The binding site on the Eaa protein from Pseudomonadota poses a mixed chemical problem: acidic and basic side chains lie among exposed hydrophobic ones, across both helices and loops. A binder has to cover the nonpolar surface while compensating the polar groups it takes out of water. All structures and outcomes here are computed rather than measured, and reflect a model's assessment of each interface.

Target sequence: MATEDTTPQRTFIVPEGAYKELLYIVELHKQHGAPNRFETVDDLLDFILLSVADGSRRPGAWERGMLEQMGLIAECPAHHVYRSSYGKPSEDKSDA

Starting nanobody: EVQLVESGGGLVQAGGSLRLSCVASGIKFRTALLAWYRQPPGNERDWVATIHYANTDYADSVKGRFTVSRDNAKNTLYLQMNSLEPEDTATYYCWDARNEIWGQGTLVTVSS

This is the structural model for those sequences.
């Protein structure tokens, strides 16, 4: 999936059963519509990844409730702090 | 290369309105998770609004006054700001989540 040559790409193995289900979701969207209609499994995966990443760093985000219900919020103060950037904070003195 | 360019900032009286634009290039705009942030003078950059497909979300401080939208044909993200208050004074930035890229910012000054 080379959509942009200038952006680093990551790949991982997708379990066949999970892929089949994601494909069915896309098929249902095409047949019946949805508020966020996806045309490909790639678009759906991309949407899920960005939603999880954004909900993880913003405790007040709309997506945050889903992460909480799924048990994805770590049991530590750091995961309840708003961050303006993705990933582990570097040596940022403002976190002290 | 990915580039975000904000425009539309300026000086406005309290209670007034302003519309910001952010033109994007080099990204898959239709599928992007895009957001507006703002940095008040001497403060940290704060989240303002996010748009991703049909989903929109707003900081409590701007909900009901600001509207984020986009035009996929023009690769342009918008922020309509109504009922402006002096506390809205900041440099406003657009942000693309996939590439973690910021624009250069556009200054909004709200005078009382």
């Amino acid at each position: 999936m080379a959509t942009e040559d200038t952006t680093p790409q990551r790949t991982f193995i997708v379990p066949e059963g999970a892929y089949k289900e994601l494909l069915y979701i896309v098929e249902l969207h095409k047949q019946h519509g949805a508020p966020n209609r996806f045309e490909t499994v790639d678009d759906l995966l991309d949407f899920i990844l960005l939603s999880v990443a954004d909900g993880s760093r913003r405790p007040g985000a709309w997506e945050r409730g889903m992460l909480e219900q799924m048990g994805l919020i770590a049991e530590c103060p750091a995961h309840h702090v708003y961050r303006s950037s993705y990933g582990k904070p570097s040596e940022d003195k403002s976190d002290a | 290369e990915v580039q975000l360019v904000e425009s539309g900032g300026g000086l406005v009286q309290a209670g007034g309105s302003l519309r910001l634009s952010c033109v994007a290039s080099g990204i898959k705009f239709r599928t992007a998770l895009l957001a507006w942030y703002r940095q008040p003078p001497g403060n940290e950059r704060d989240w303002v609004a996010t748009i991703h497909y049909a989903n929109t979300d707003y900081a409590d401080s701007v909900k009901g006054r600001f509207t984020v939208s986009r035009d996929n044909a023009k690769n342009t993200l918008y922020l309509q700001m109504n009922s402006l208050e002096p506390e809205d004074t900041a440099t406003y930035y657009c942000w693309d989540a996939r590439n973690e890229i910021w624009g250069q910012g556009t200054l909004v000054t709200v005078s009382s």

Residues are numbered sequentially along each chain, not by an antibody scheme. Each design makes one mutation in the template, the best binder so far.

## Design 1: Leu33Arg

Leu33Arg, in CDR1, ranks higher and becomes the template. Arginine keeps leucine's packing against target Leu50 and Asp54 and adds salt bridges to Asp54 and Glu63, while binder Asp57 gains contact with target Trp62. Pairing with the acids appears to outweigh the nearby positive charge of target Arg58.

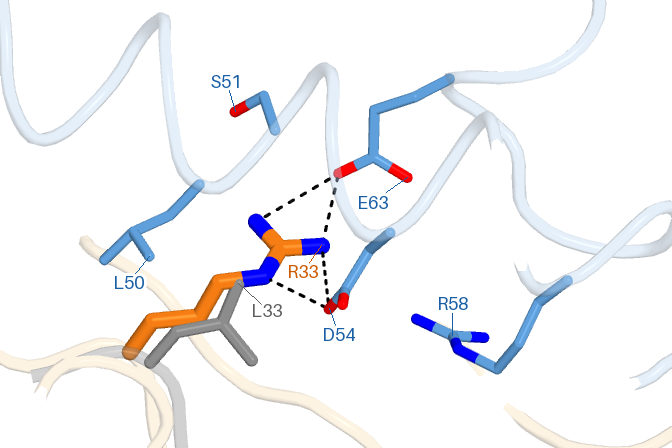
Leu33Arg, with the old side chain gray, the new one orange, and target Leu50, Ser51, Asp54, Arg58 and Glu63 blue. The close-ups each come from a single predicted structure, whose polar contacts are dashed; some don't hold up in repeat predictions, and the text doesn't count them.

## Design 2: Thr31Ile

Thr31Ile, in CDR1, leaves the ranking about the same and is not kept. Threonine only grazes target Asp43 and Asp46, whereas isoleucine rests against Asp43. A hydrocarbon probably has little to offer this acidic partner.

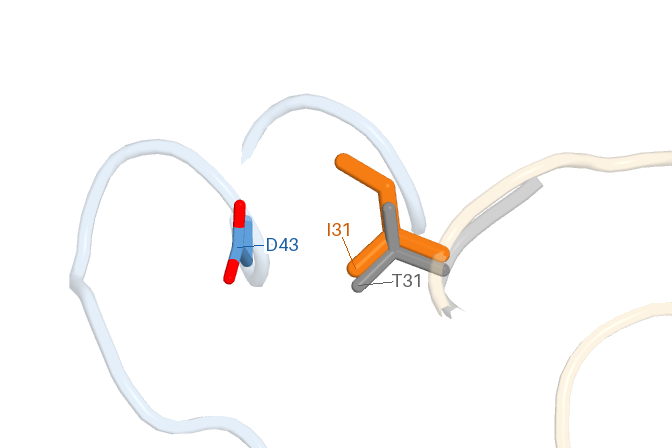
Thr31Ile beside target Asp43.

## Design 3: Arg33Ala

With Arg33Ala, the nanobody is far less likely to bind, by the model. No reliable bound arrangement emerges, so contacts cannot be compared. A methyl group is presumably too short to replace arginine's packing on target Leu50, and it cannot pair with Asp54 or Glu63.

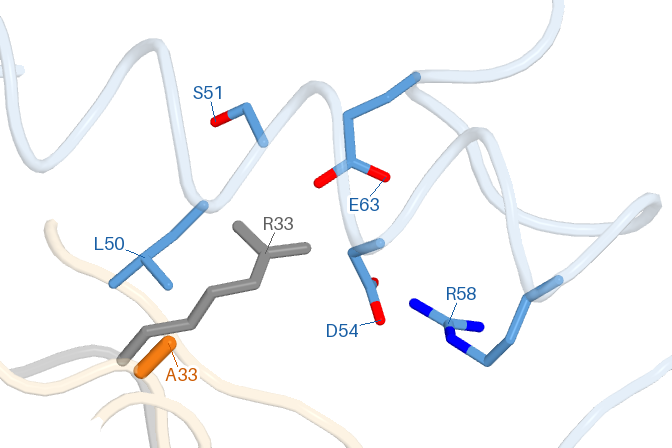
Arg33Ala with target Leu50, Asp54 and Glu63.

## Design 4: Arg33Tyr

Arg33Tyr ranks lower, so arginine stays. Tyrosine lies against target Leu50 and hydrogen-bonds to Asp54, Arg58 and Glu63, but the salt bridges disappear. Binder Trp47 also loses its backbone bond to target Tyr82, and binder His52 its contact with Leu50. Neutral hydrogen bonds seem an incomplete substitute for positive charge here.

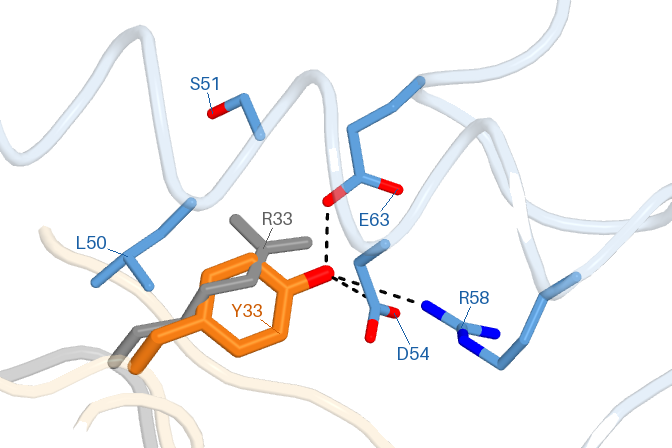
Arg33Tyr among target Leu50, Asp54, Arg58 and Glu63.

## Design 5: Ala54Ser

Ala54Ser, in CDR2, makes no appreciable difference to predicted binding, and alanine remains. The backbone hydrogen bond to target Asn36 persists, and serine adds bonds to Asn36 and the Pro35 backbone, while binder Asn55 loses contact with target Trp62. The new bonds may merely replace bonds to water.

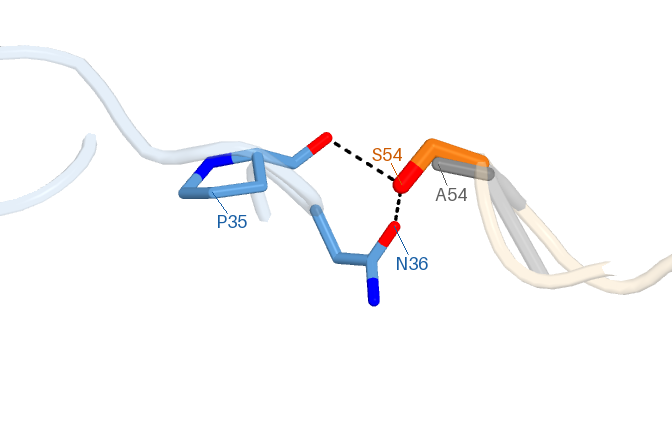
Ala54Ser next to target Pro35 and Asn36.

## Design 6: Arg98Met

The CDR3 mutation Arg98Met ranks about level with the template and is not adopted. A salt bridge to target Asp46 becomes simple packing, and binder Arg30 loses its bridge to target Asp43. New hydrogen bonds, including those from binder Tyr37 and Thr50 to target Arg58, may compensate.

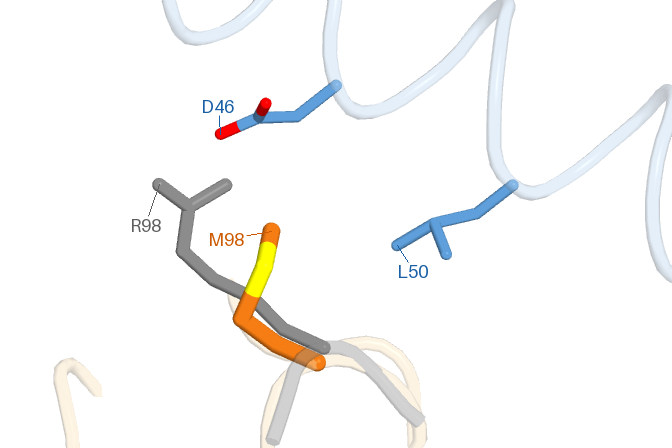
Arg98Met near target Asp46 and Leu50.

## Design 7: His52Thr

His52Thr, in CDR2, lowers the ranking and is dropped. Histidine covers the target's helical Phe47 and Leu50, whereas threonine reaches only Phe47. Neighboring binder Tyr53 also trades target Phe38 and Phe47 for Arg37. The histidine ring may both cover hydrophobic surface and help position its neighbor.

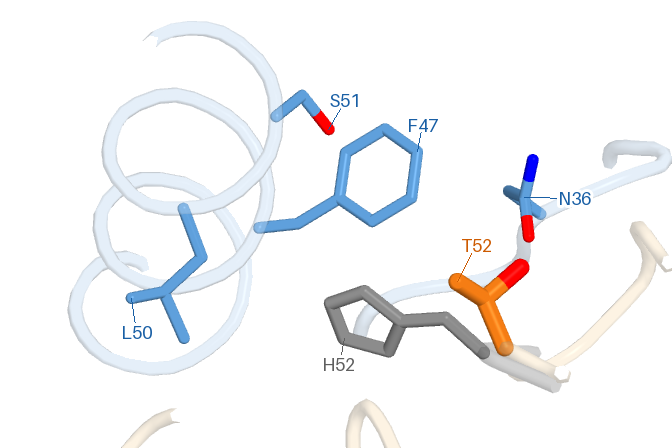
His52Thr with target Asn36, Phe47, Leu50 and Ser51.

## Design 8: Tyr53Ser

By the model, Tyr53Ser makes binding less likely, and the template stands. Tyrosine packs against target Asn36, Phe38 and Phe47. Serine still touches Asn36 and Phe47 and hydrogen-bonds to the former, but gives up Phe38. That loss may explain the decline, although binder Arg30 also loses its salt bridge.

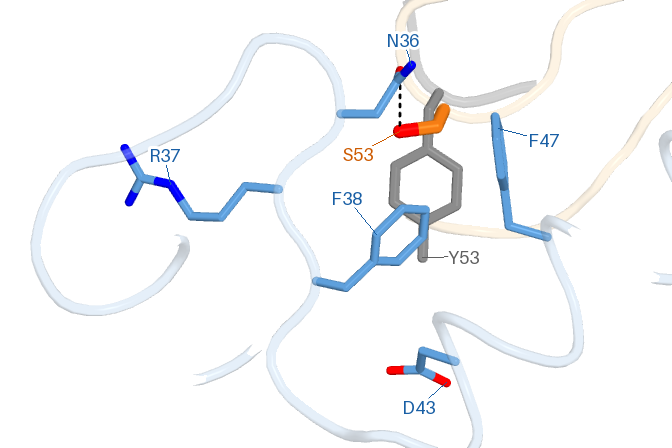
Tyr53Ser facing target Asn36, Phe38 and Phe47.

## Design 9: Asn55Leu

Asn55Leu, in CDR2, ranks much like the template and is not carried forward. Leucine maintains contact with target Trp62 but forfeits the hydrogen bond to Asn36. That bond appears dispensable, though added hydrophobicity alone brings no evident benefit.

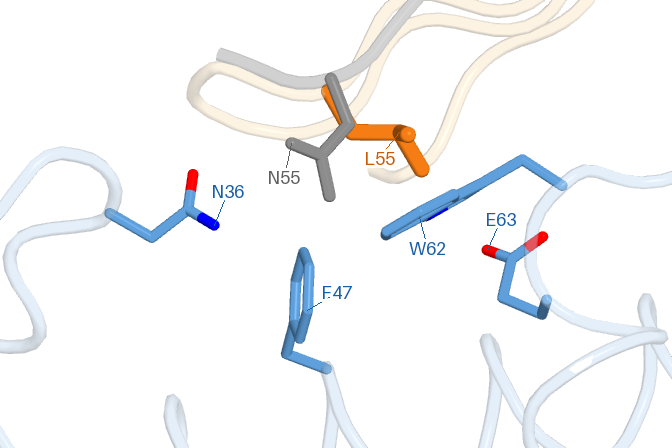
Asn55Leu alongside target Asn36, Phe47 and Trp62.

## Design 10: Asp57Glu

Predicted binding is essentially unchanged by Asp57Glu, so CDR2 keeps its aspartate. Both acids touch target Trp62, bond to its backbone and sit near the like-charged Glu63. Glutamate adds a salt bridge to target Arg58, packing on Ala61 and a further bond to Trp62, while binder Asn55 loses its Trp62 contact. The contacts do not clearly explain why nothing is gained.

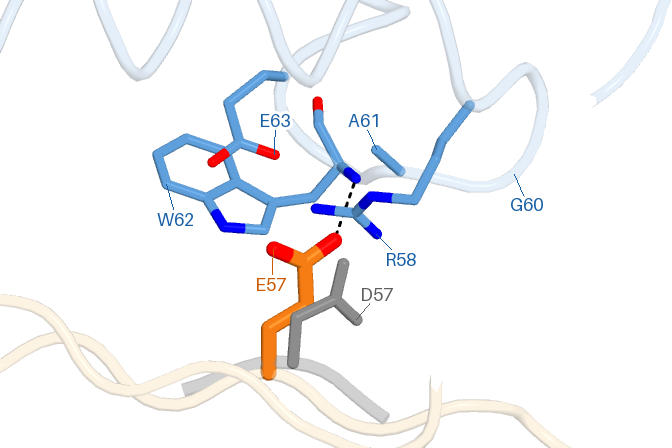
Asp57Glu with target Arg58, Ala61, Trp62 and Glu63.

## Design 11: Tyr53Asn

Tyr53Asn is more likely to bind, by the model, and joins Arg33 in the template. Asparagine gives up target Phe47 but retains Phe38, and hydrogen-bonds to Asn36 and the backbone of Arg37. Its amide seems to match this loop's polar groups better than the aromatic ring does. Elsewhere, binder Arg33 and Thr50 gain hydrogen bonds to target Ser51 and Arg58, respectively, while binder Arg30 loses its salt bridge.

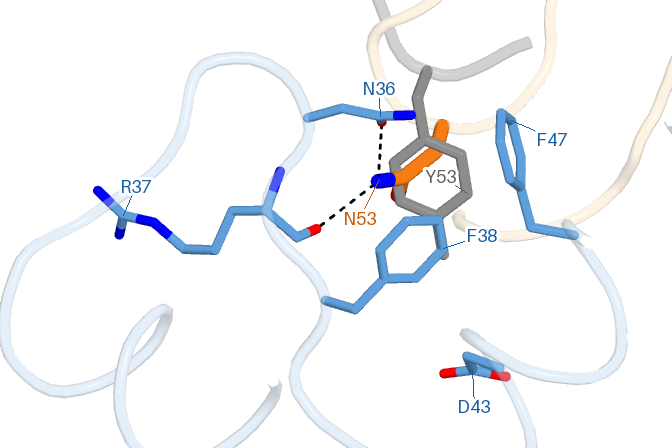
Tyr53Asn beside target Asn36, Arg37, Phe38 and Phe47.

## Design 12: Asp57Ser

Asp57Ser holds about the same rank and is not retained. Serine still touches target Trp62 but lacks aspartate's bond to its backbone. Removing a negative charge near target Glu63 may offset that loss.

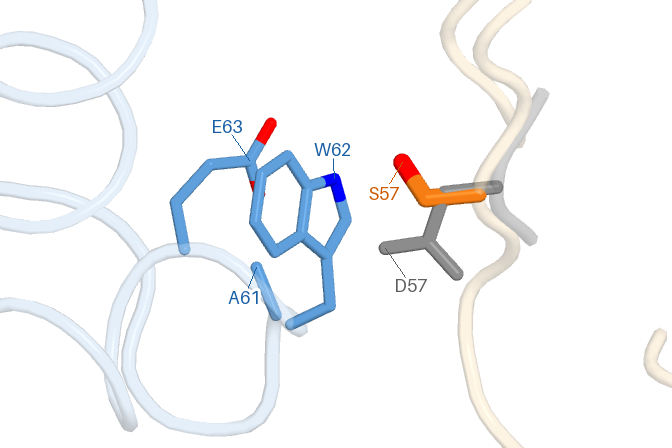
Asp57Ser near target Ala61, Trp62 and Glu63.

## Design 13: Asn53Thr

Asn53Thr ranks below the template. Threonine preserves the hydrogen bond to target Asn36 and the packing on Phe38, but misses the Arg37 backbone. A new salt bridge from binder Arg30 to target Glu39 does not rescue the design, suggesting that asparagine's longer reach matters.

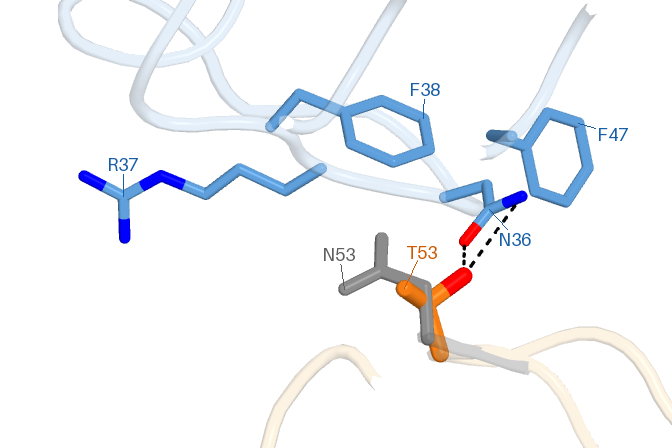
Asn53Thr facing target Asn36, Arg37 and Phe38.

## Design 14: Asn53Gly

Asn53Gly ranks far lower, leaving asparagine in place. Glycine only brushes target Asn36 and Phe47, without the hydrogen bonds or the Phe38 packing, and binder Ala54 no longer packs on Asn36. Greater backbone flexibility may compound the missing side chain.

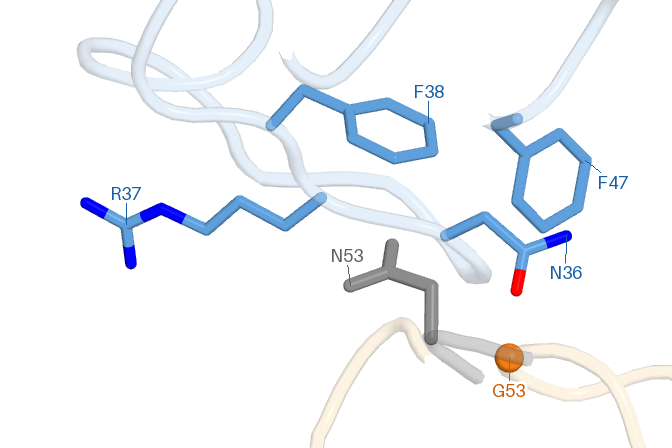
Asn53Gly with target Asn36, Arg37, Phe38 and Phe47.

## Design 15: Asp57Tyr

Asp57Tyr leaves the nanobody much less likely to bind, by the model, and is discarded. Tyrosine touches target Trp62 without bonding to its backbone. Binder Trp47 and Thr50 lose hydrogen bonds to target Tyr82 and Arg58, and binder Asn55 parts from target Phe47. Since serine loses the Trp62 bond harmlessly, the ring's bulk is the likelier cause.

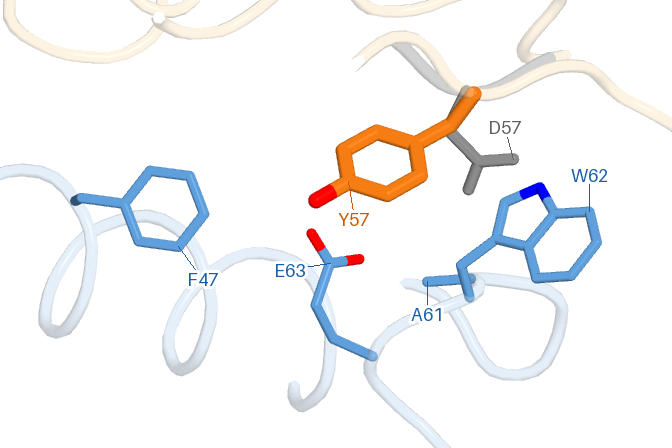
Asp57Tyr among target Phe47, Ala61, Trp62 and Glu63.

## Design 16: Asn55Val

Asn55Val raises the ranking and enters the template. Asparagine here bonds to target Asn36 and touches Phe47, whereas valine drops the bond and packs against both Phe47 and Trp62. Leucine, on an earlier template, met only Trp62, so valine's compact branched shape may fit these rings better, though the differing templates limit the comparison.

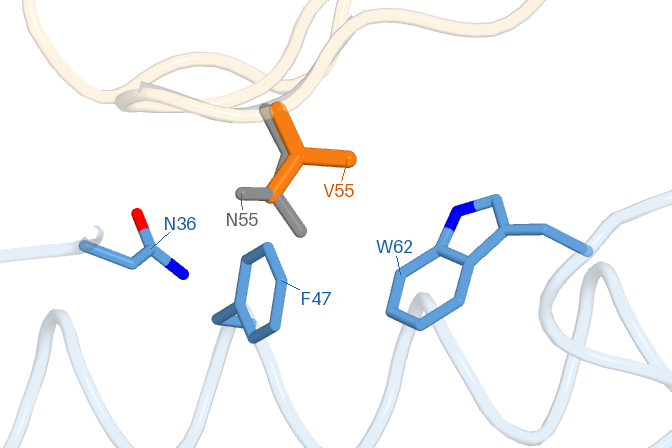
Asn55Val next to target Asn36, Phe47 and Trp62.

## Design 17: Asp57Ser

Asp57Ser, now alongside Val55, again ranks about the same, and aspartate stays. As before, packing on target Trp62 survives while the backbone bond and the like-charge approach to Glu63 vanish. Binder Ala97 also loses contact with target Tyr86, without evident cost.

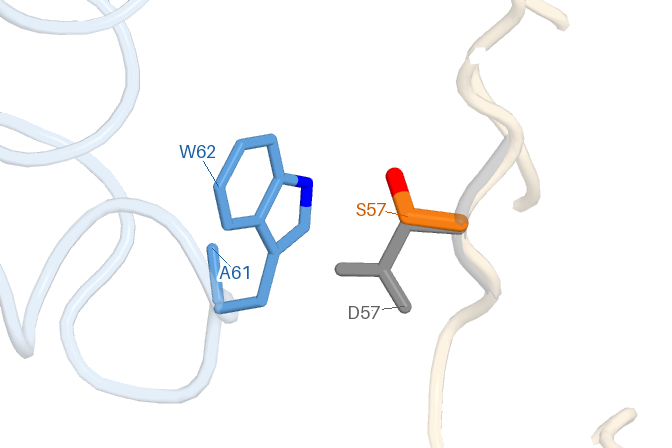
Asp57Ser beside target Ala61 and Trp62.

## Design 18: Trp95Phe

Trp95Phe, in CDR3, has little effect on the ranking and is not kept. Tryptophan spans target Arg57 and Tyr86, while phenylalanine contacts only Tyr86. The smaller aromatic ring appears sufficient.

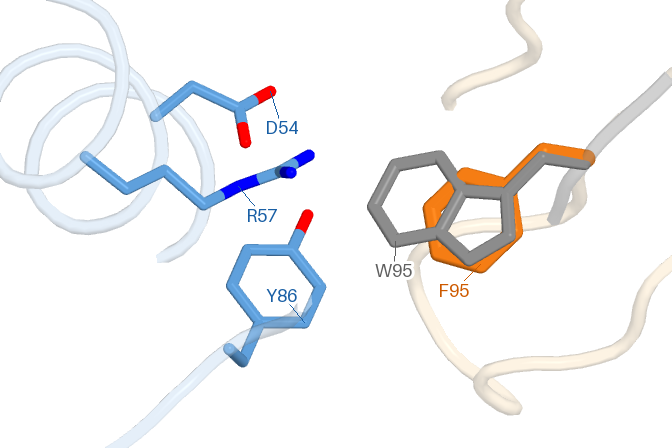
Trp95Phe with target Asp54, Arg57 and Tyr86.

## Final design and target preferences

The best design is design 16, which carries Leu33Arg, Tyr53Asn and Asn55Val. It ranks far above the starting nanobody, and its interface is predicted with moderate confidence.

Final sequence: EVQLVESGGGLVQAGGSLRLSCVASGIKFRTARLAWYRQPPGNERDWVATIHNAVTDYADSVKGRFTVSRDNAKNTLYLQMNSLEPEDTATYYCWDARNEIWGQGTLVTVSS

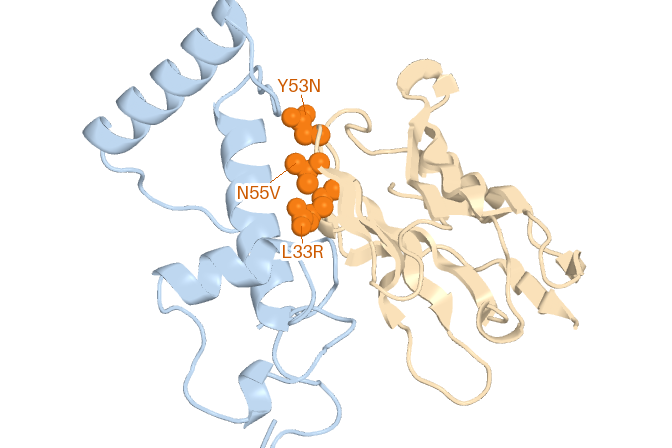
The final complex, with the target pale blue, the binder pale orange and the side chains that differ from the start as orange spheres.

The predictions favor a long, positively charged side chain at binder position 33, where arginine pairs with target Asp54 and Glu63 and packs on Leu50. In CDR2, they favor His52 against target Phe47, an amide at 53 that reaches the target's Asn36–Phe38 loop, and a compact hydrophobic residue at 55 touching target Phe47 and Trp62. The binder's framework residues Tyr37 and Trp47 extend the interface to target Arg57, Arg58 and Tyr82, although no mutation tests them.

Binder positions 31, 54, 95 and 98 tolerate the substitutions tried, and 57 accepts aspartate, glutamate or serine. The predictions disfavor alanine or tyrosine at 33, threonine at 52, serine, threonine or especially glycine at 53, and a bulky tyrosine at 57.